# Side-chain recognition between a minibinder and a fungal oxidoreductase

The surface that this binder covered was built mostly from loops. They presented two tryptophans, several prolines and histidines, scattered charges and exposed backbone groups available for hydrogen bonding. The target was an NADP-dependent oxidoreductase domain-containing protein from leotiomyceta, and its partner was a 94-residue minibinder.

Target sequence: MPALIYGTAWKKENTRELVRQALLTGFRGIDTAAQPKHYREDLVGRGIADAMRQNGIKREDLYIQTKYTSTNGQDRSNMPYDANSSISEQVRASVASSLRNFAHTAELPEQVYIDCLVLHSPLPTQSQTFEAWQAMESFVPKHVRTIGISNVYHLPVLTALYEVASVKPRVVQNRFYRDTGHDKEVRAFCEDKGITYQSFWTLTANPDLLRSQAVQHIATYVGVAPPVALYGLVLSLGNVSILDGTTSAEHMKADLEGVNAVRSWLLANDEKAIEVRNAFAALLE

Starting binder sequence: DLGEEFDYELQDQMQQIEEVFIGYLDYAKDPGFRGDIDLEFILSLDLDELLKEYKKLVKEFEKKYKKNPKLKKRIKDAKELYKEFKKEYEKRKK

The predicted pose of the binder on its target:
Amino acid sequence: MPALIYGTAWKKENTRELVRQALLTGFRGIDTAAQPKHYREDLVGRGIADAMRQNGIKREDLYIQTKYTSTNGQDRSNMPYDANSSISEQVRASVASSLRNFAHTAELPEQVYIDCLVLHSPLPTQSQTFEAWQAMESFVPKHVRTIGISNVYHLPVLTALYEVASVKPRVVQNRFYRDTGHDKEVRAFCEDKGITYQSFWTLTANPDLLRSQAVQHIATYVGVAPPVALYGLVLSLGNVSILDGTTSAEHMKADLEGVNAVRSWLLANDEKAIEVRNAFAALLE
Amino acid sequence: DLGEEFDYELQDQMQQIEEVFIGYLDYAKDPGFRGDIDLEFILSLDLDELLKEYKKLVKEFEKKYKKNPKLKKRIKDAKELYKEFKKEYEKRKK
Repeated sequence: MPALIYGTAWKKENTRELVRQALLTGFRGIDTAAQPKHYREDLVGRGIADAMRQNGIKREDLYIQTKYTSTNGQDRSNMPYDANSSISEQVRASVASSLRNFAHTAELPEQVYIDCLVLHSPLPTQSQTFEAWQAMESFVPKHVRTIGISNVYHLPVLTALYEVASVKPRVVQNRFYRDTGHDKEVRAFCEDKGITYQSFWTLTANPDLLRSQAVQHIATYVGVAPPVALYGLVLSLGNVSILDGTTSAEHMKADLEGVNAVRSWLLANDEKAIEVRNAFAALLE
Repeated sequence: DLGEEFDYELQDQMQQIEEVFIGYLDYAKDPGFRGDIDLEFILSLDLDELLKEYKKLVKEFEKKYKKNPKLKKRIKDAKELYKEFKKEYEKRKK
């Protein structure tokens, strides 16, 4: 699992070029969705193929993550499935659409695969969520290697899913913010079960963390900008990846190089690293 | 616990717009701020349409959940964010 995963929401017509640029800069993870309202998954697939052709990036070096989005998250005039079909049929059609969008990432159609398929949000009832999950499980391991869930802020919802699932979630992708206590209980469950926690809106939702002494100390000690220091500290929580959707080539490079520099500093400075990580963790209460 | 049935996708739609509004406001407070979406892309969005959509979603959320005491603060915070963003956005459009 890459530490930084390139987020593609809101990119519109710029999606193809931004994905290509991110991969050429050094990103190896891409997050998208089968949700035309907010994502151009078709242009993501094209951008990946452009980068593979230009730089010789192999499909096995990439982490491609997409999502099934239920009807309520869609624009009915532009969606990848029949809104009147069953949840299971919606999932199958959504995955088929995604595999077509990624067709250029493989030589043969049967070789096309997704590293992780994410349920974009729980459905209104547990029974509906389980139906969607079961349909997602049916693609594992051939066309989908792992499955996960996003926007799951209530631990009982996650634990209920985990208990009944035949294919366990490998990813939880959530907004990292104060309103949920930065998912402290959800992150603890994920760590206990070996589930990767993927943070999104890590910068925008956390202006107070960006200004904190813990972040400012890392920024000074390592010589990186505070956003990069925050990324480095969030990654240091353990078993975490971050969605990074920057559109700046300068930031793409600074983020990739800088999180590695923060990680190296934390490994080399046991006493200061423990102090800063503890101070940072206390802010997430 | 929110009960047996909760409209997670309605909340997610609200939150997606809220992140745009919060980013906009943070950039307004601090020109050196860096959010998850660059300011240039926030400004390229149809912010008038997002403002209209957010108001509609908050009304729908309130109608569904105003009798749930666990969600009273959530509704209040959403209304306050709407007012704060609208005020700053209209101030800067001139």

Nothing was measured in the laboratory: all structures and effects on binding were predicted by computation.

In the starting model, the binder's first helix ran from target P122 past H38 to W10 and W201. The following loop placed binder R34 and D36 near target L203. Each mutant was compared with the baseline, the best design up to that point, and its mutations were carried forward only if it ranked higher.

## G35→E

Binder G35, in the loop after the first helix, only grazed target L203 and T204. Glutamate here was predicted to weaken binding greatly. E35 lay against target T204 and hydrogen-bonded to it, so the new contacts did not explain the loss. The loop may have needed glycine's small size or backbone freedom.

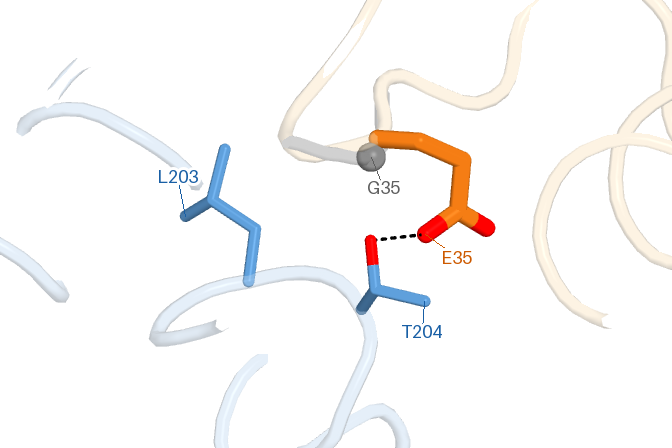
G35→E beside target L203 and T204, with the old side chain gray, the new one orange and target residues blue. In every panel, a dashed line is a polar contact in that particular model; the description keeps to bonds found in a majority of the models.

## S44→D

In the binder's second helix, S44 made marginal contact with target K12. Predicted affinity was about the same with aspartate. D44 formed a salt bridge and a backbone hydrogen bond with that lysine, but the cost of drawing charges out of water may have offset the gain.

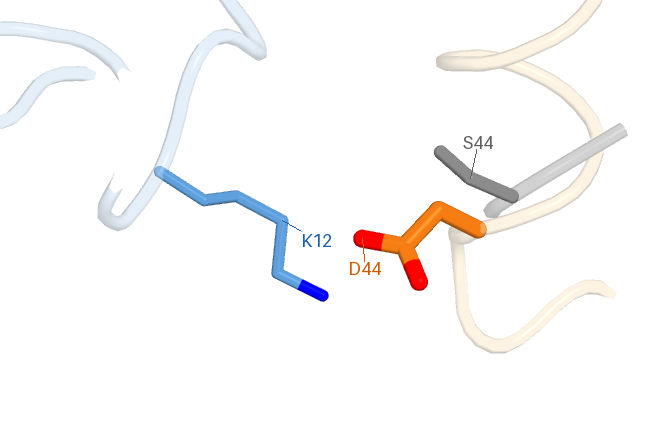
S44→D next to target K12.

## R34→N

Binder R34 rested on target L203, P227 and H251, hydrogen-bonded to the histidine, and formed salt bridges with target D244 and D255. The asparagine mutant was strongly disfavored by the calculation. It could not be placed reliably on the target, probably because a short, neutral amide supplied neither arginine's reach nor its charge.

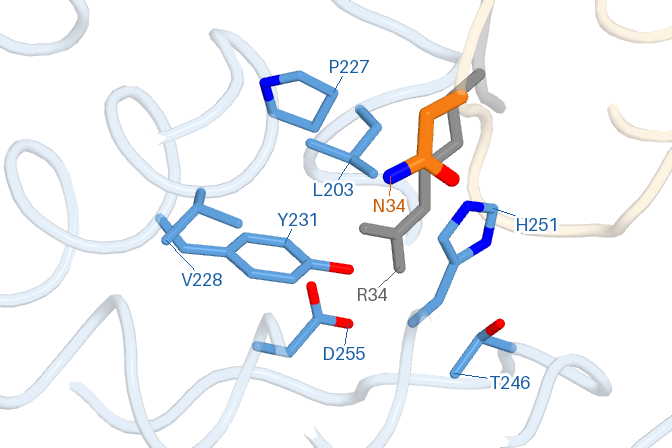
R34→N among target L203, P227, H251 and D255.

## L2→T + D36→Y

Binder L2, near the N-terminus, touched target H154. Binder D36 fitted against target W201, L203 and T204 and hydrogen-bonded to the backbone from T202 to T204. With threonine and tyrosine in their places, the mutant was predicted to bind far more weakly.

T2 had no lasting contact, while Y36 lay against target L203, P227, H251 and D255, hydrogen-bonding to the last. Losing the aspartate's bonds to the backbone was a plausible cause, although the two mutations were not separated.

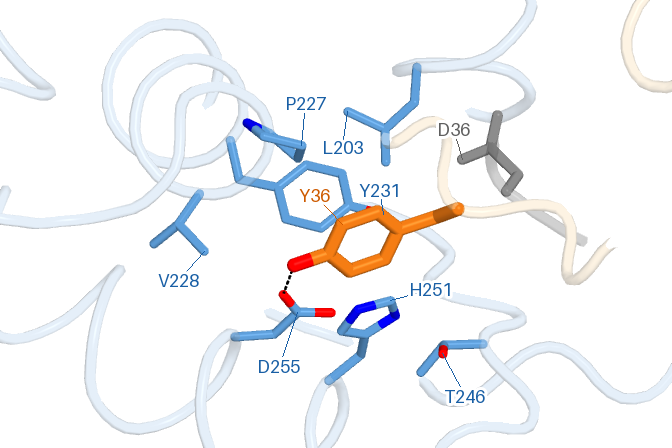
D36→Y near target L203, P227, H251 and D255, with the old binder laid onto the new pose.

## I22→T + G35→L

Binder I22, in the first helix, leaned on target T204, which binder G35 also brushed. Predicted affinity was lower for the threonine and leucine pair. T22 lost steady contact with the target, while L35 met T204. Either the smaller, more polar helix residue or the loss of glycine could have been responsible.

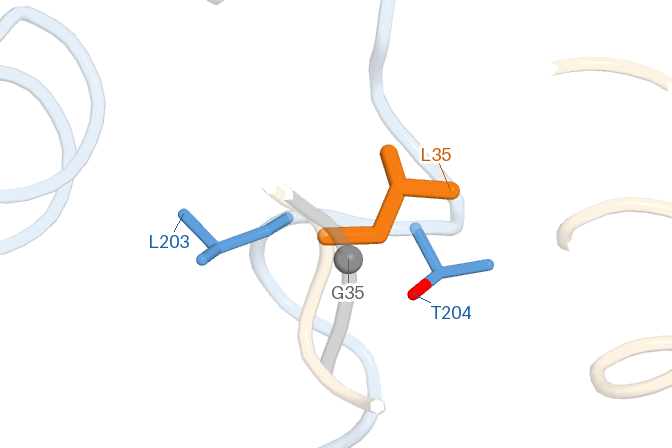
G35→L beside target L203 and T204.

## E9→G

Early in the first helix, binder E9 contacted target S70 and N72, hydrogen-bonding to the serine and to the backbone of N72 and G73. Removing its side chain was predicted to strengthen binding, and this mutant became the baseline.

G9 scarcely reached target N72 and G73, but contacts appeared elsewhere. Binder D7 and Q16 hydrogen-bonded to target N72 and Q35, respectively, and binder L50 met target W10. The glutamate may have cost more in crowding or desolvation than its bonds repaid.

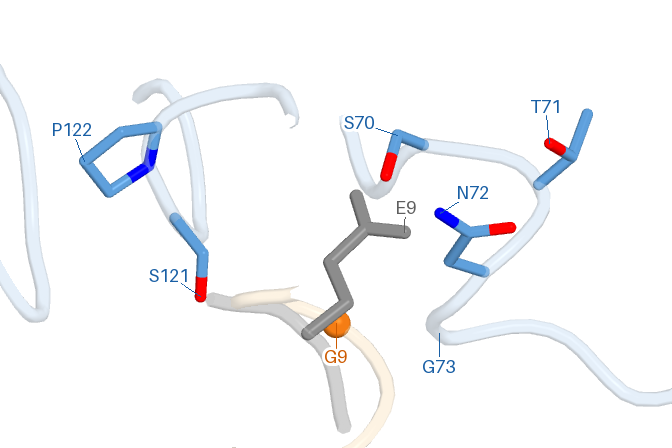
E9→G near target S70, N72 and G73.

## F6→M

Binder F6, in the N-terminal loop, shared a main-chain hydrogen bond with target P124. Methionine was disfavored by the calculation. M6 only skimmed target L123 and P124 and lacked that bond, although binder E18 gained a salt bridge with target R175. The aromatic ring may have helped hold the binder's backbone in position.

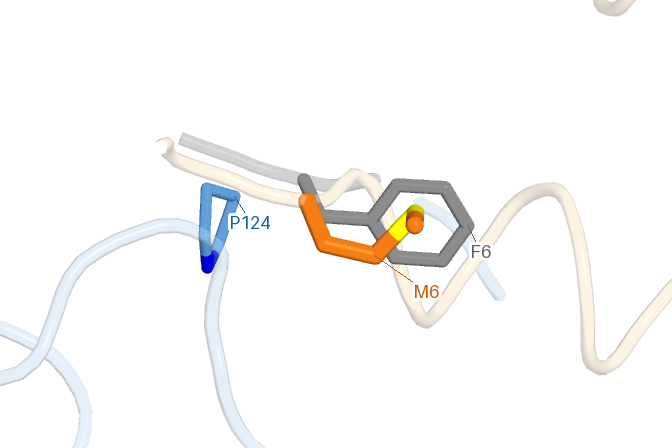
F6→M next to target P124.

## G35→H + E53→Y

This pair replaced binder G35, at the edge of target L203 and T204, and third-helix E53, which formed a salt bridge with target K37. Predicted affinity was much lower. H35 touched and hydrogen-bonded to target T204, but binder D36 lost its bond to the target T202 backbone, and Y53 hardly reached the lysine. A disturbed loop and the missing salt bridge could both have contributed.

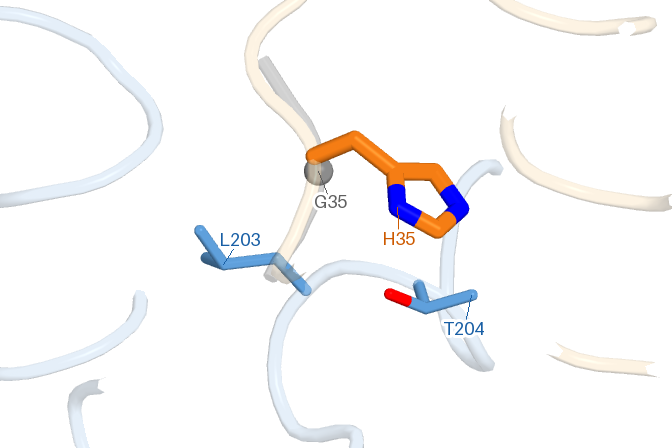
G35→H beside target L203 and T204.

## V20→I + F33→Y

Binder V20, in the first helix, sat against target W10, while binder loop residue F33 lightly touched target L203, T204 and L210. The two conservative mutations left predicted affinity essentially unchanged. I20 kept the tryptophan contact and Y33 remained peripheral, suggesting that the added carbon and hydroxyl found little to do.

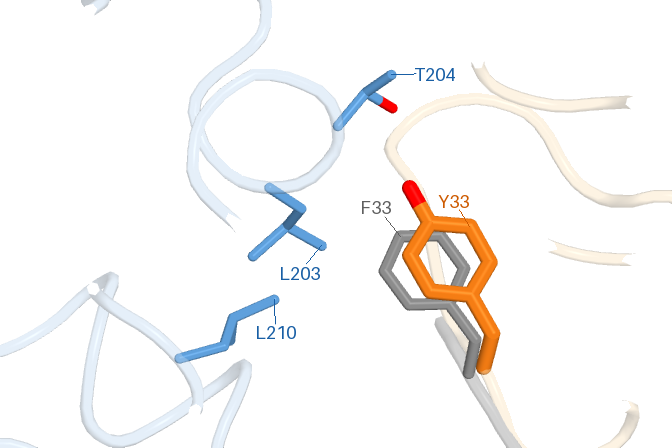
F33→Y near target L203, T204 and L210.

## Y8→F + D36→E

Binder Y8, in the first helix, lay on target P122, and binder D36 gripped the target backbone from T202 to T204. Together, phenylalanine and glutamate were predicted to weaken binding.

F8 retained the proline contact, and E36 kept the backbone bonds while adding one to target Y231, so the contacts offered no clear explanation. The longer acid may have strained the loop, but a role for the lost tyrosine hydroxyl could not be excluded.

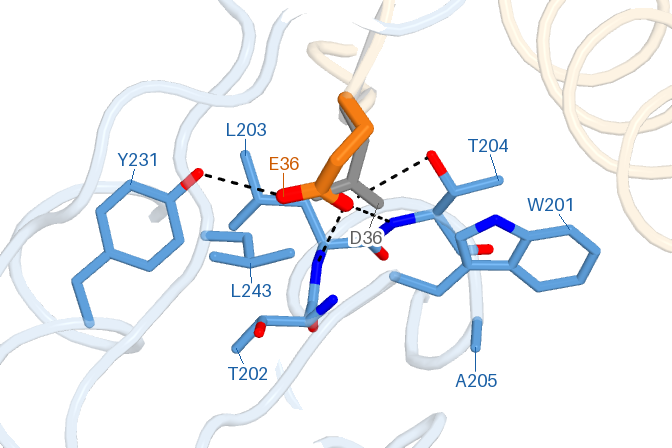
D36→E among target W201, T202, L203, T204 and Y231.

## L2→F

In this baseline, binder L2 had no persistent target contact. Phenylalanine was neither favored nor disfavored by the calculation. Its ring reached target H154, but a contact so near a presumably mobile chain end may have been worth little.

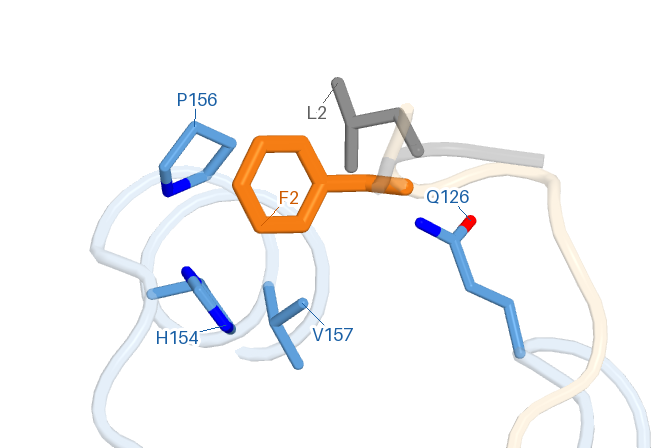
L2→F near target Q126, H154, P156 and V157.

## D7→H + R34→A

Binder D7, just before the first helix, hydrogen-bonded to target N72, and binder R34 paired with target D244 and D255. The mutant carrying histidine and alanine was predicted to bind much more weakly. No dependable model of its complex emerged. This resembled the result for R34→N and fitted an anchoring role for arginine, though D7→H may have added to the loss.

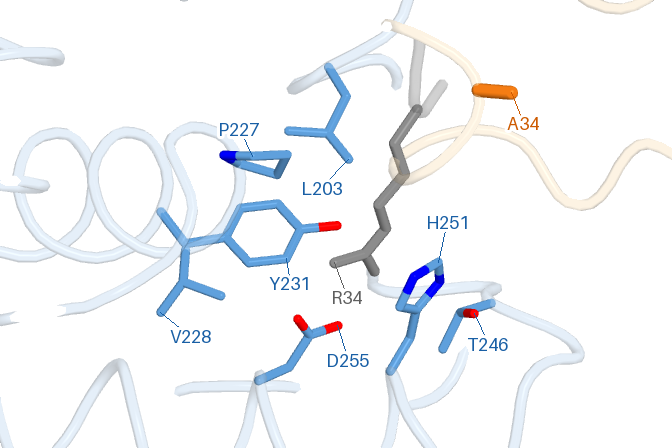
R34→A near target L203, P227, H251 and D255, with the mutant laid onto the earlier design's pose.

## D26→N

Late in the first helix, binder D26 made only glancing contact with target T204. Asparagine was favored by the calculation and joined E9→G in the baseline. N26 hydrogen-bonded to the backbone of target T204. An amide can donate a hydrogen bond to a carbonyl, whereas a carboxylate cannot, which probably explained the preference.

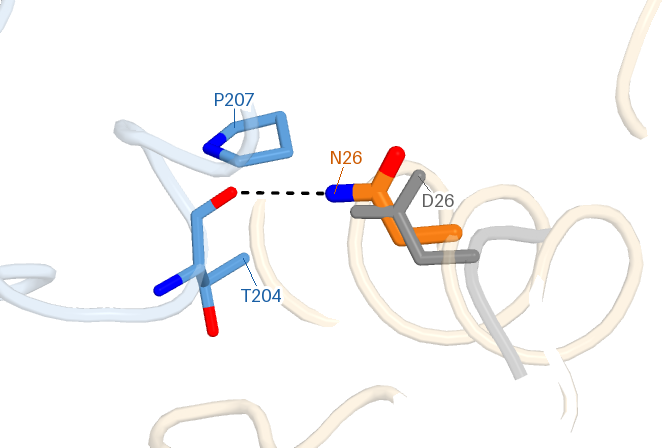
D26→N beside target T204 and P207.

## Q13→V

Binder Q13, in the first helix, hydrogen-bonded to target K37 and the N72 backbone and rested on target G73. With valine, the design was predicted to bind about as tightly as before. V13 kept only the glycine contact, suggesting that the glutamine's hydrogen bonds brought little net benefit.

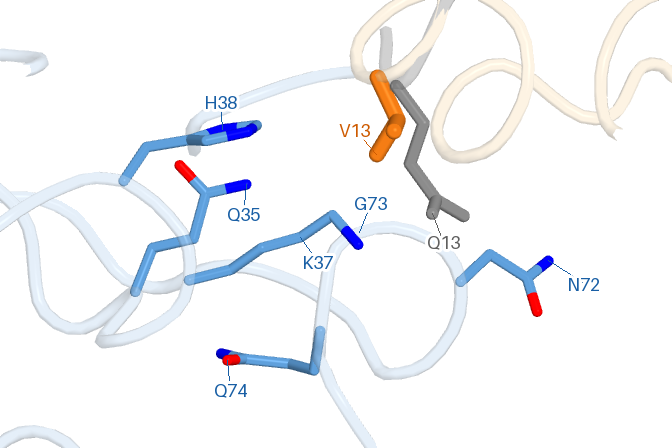
Q13→V near target K37, N72 and G73.

## D1→M + D12→L

The binder's terminal D1 had no stable partner on the target, while D12, in the first helix, hydrogen-bonded to target S121 in this baseline. Replacing them with methionine and leucine was predicted to strengthen binding, and both mutations were carried forward.

M1 settled on target H154 and L12 on target H120. Binder L2 and E18 gained contacts with target Q126 and W201, respectively, and binder Q15 hydrogen-bonded to target N151. Nonpolar side chains were plausibly cheaper to bury than the two acids, but the credit belonged to the pair.

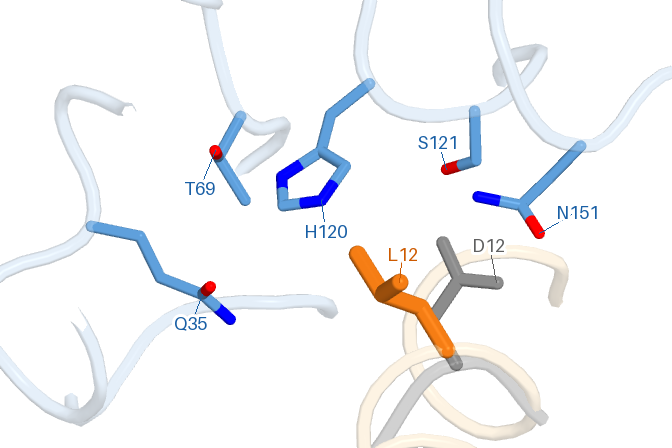
D12→L near target H120, S121 and N151.

## L50→I

Binder L50, in the third helix, lay against target W10. Isoleucine made no appreciable difference to predicted affinity and was not retained. I50 touched the same ring, while some contacts of binder D36 shifted. The tryptophan apparently accepted either branching pattern.

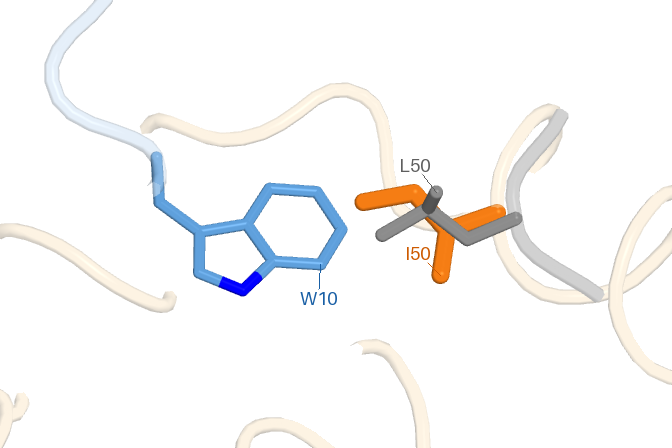
L50→I next to target W10.

## M1→D + Q13→L

Binder M1, which contacted target H154, reverted to aspartate, and leucine replaced binder Q13, the partner of target K37, N72 and G73. Predicted affinity stayed roughly level, and the baseline was kept.

D1 barely reached the histidine, while L13 lay against target K37 and G73 without the glutamine's hydrogen bonds. This hinted that L12 mattered more than M1 in the earlier pair, although the two present mutations could have offset each other.

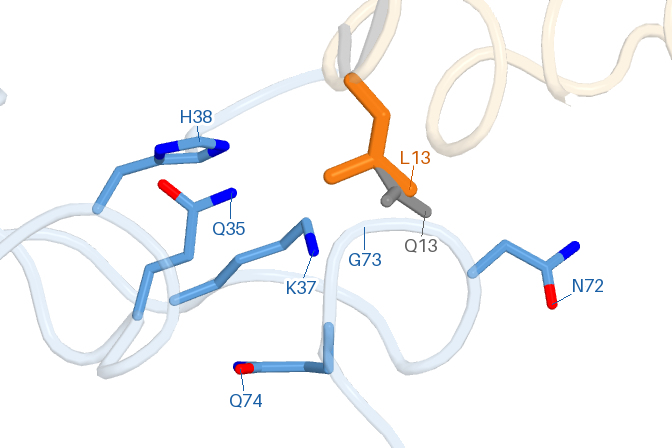
Q13→L near target K37, N72 and G73.

## The resulting design and the target's preferences

The best design carried D1→M + E9→G + D12→L + D26→N and was predicted to bind far more tightly than the start, with a confidently modelled interface.

Final binder sequence: MLGEEFDYGLQLQMQQIEEVFIGYLNYAKDPGFRGDIDLEFILSLDLDELLKEYKKLVKEFEKKYKKNPKLKKRIKDAKELYKEFKKEYEKRKK

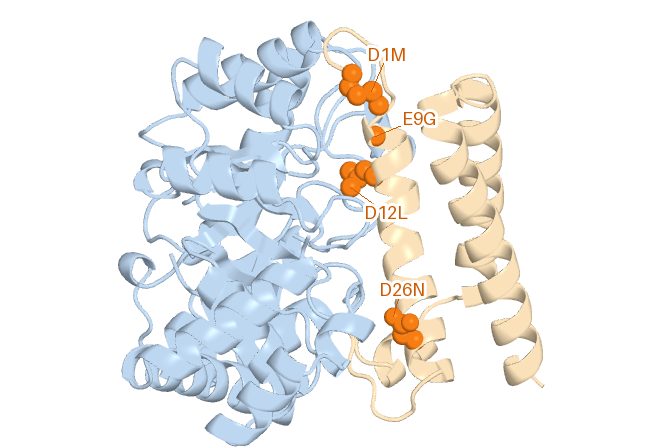
The whole final complex, with the target pale blue, the binder pale orange and side chains that differ from the start as orange spheres.

Above all, the predictions favored keeping the binder's R34, G35 and D36. Arginine reached target D244 and D255, and aspartate bonded to the target backbone from T202 to T204. Every mutant that altered this loop segment was disfavored, although D36 was changed only alongside another residue. Phenylalanine was also preferred to methionine at binder position 6.

Along the binder's first helix, the calculations favored replacing certain acids: glycine at position 9, a hydrogen-bond-donating amide at 26, and leucine at 12, the last introduced together with M1. Binder position 13 tolerated nonpolar replacements, and the aliphatic side chains tried at 20 and 50 all suited target W10.

The predictions argued against shortening the arginine, adding a side chain at binder position 35, or assuming that another polar contact would help. They favored a binder with its arginine, glycine and aspartate loop intact, nonpolar cover for target W10, and uncharged residues facing target G73, H120 and the part of the T204 backbone met by the helix.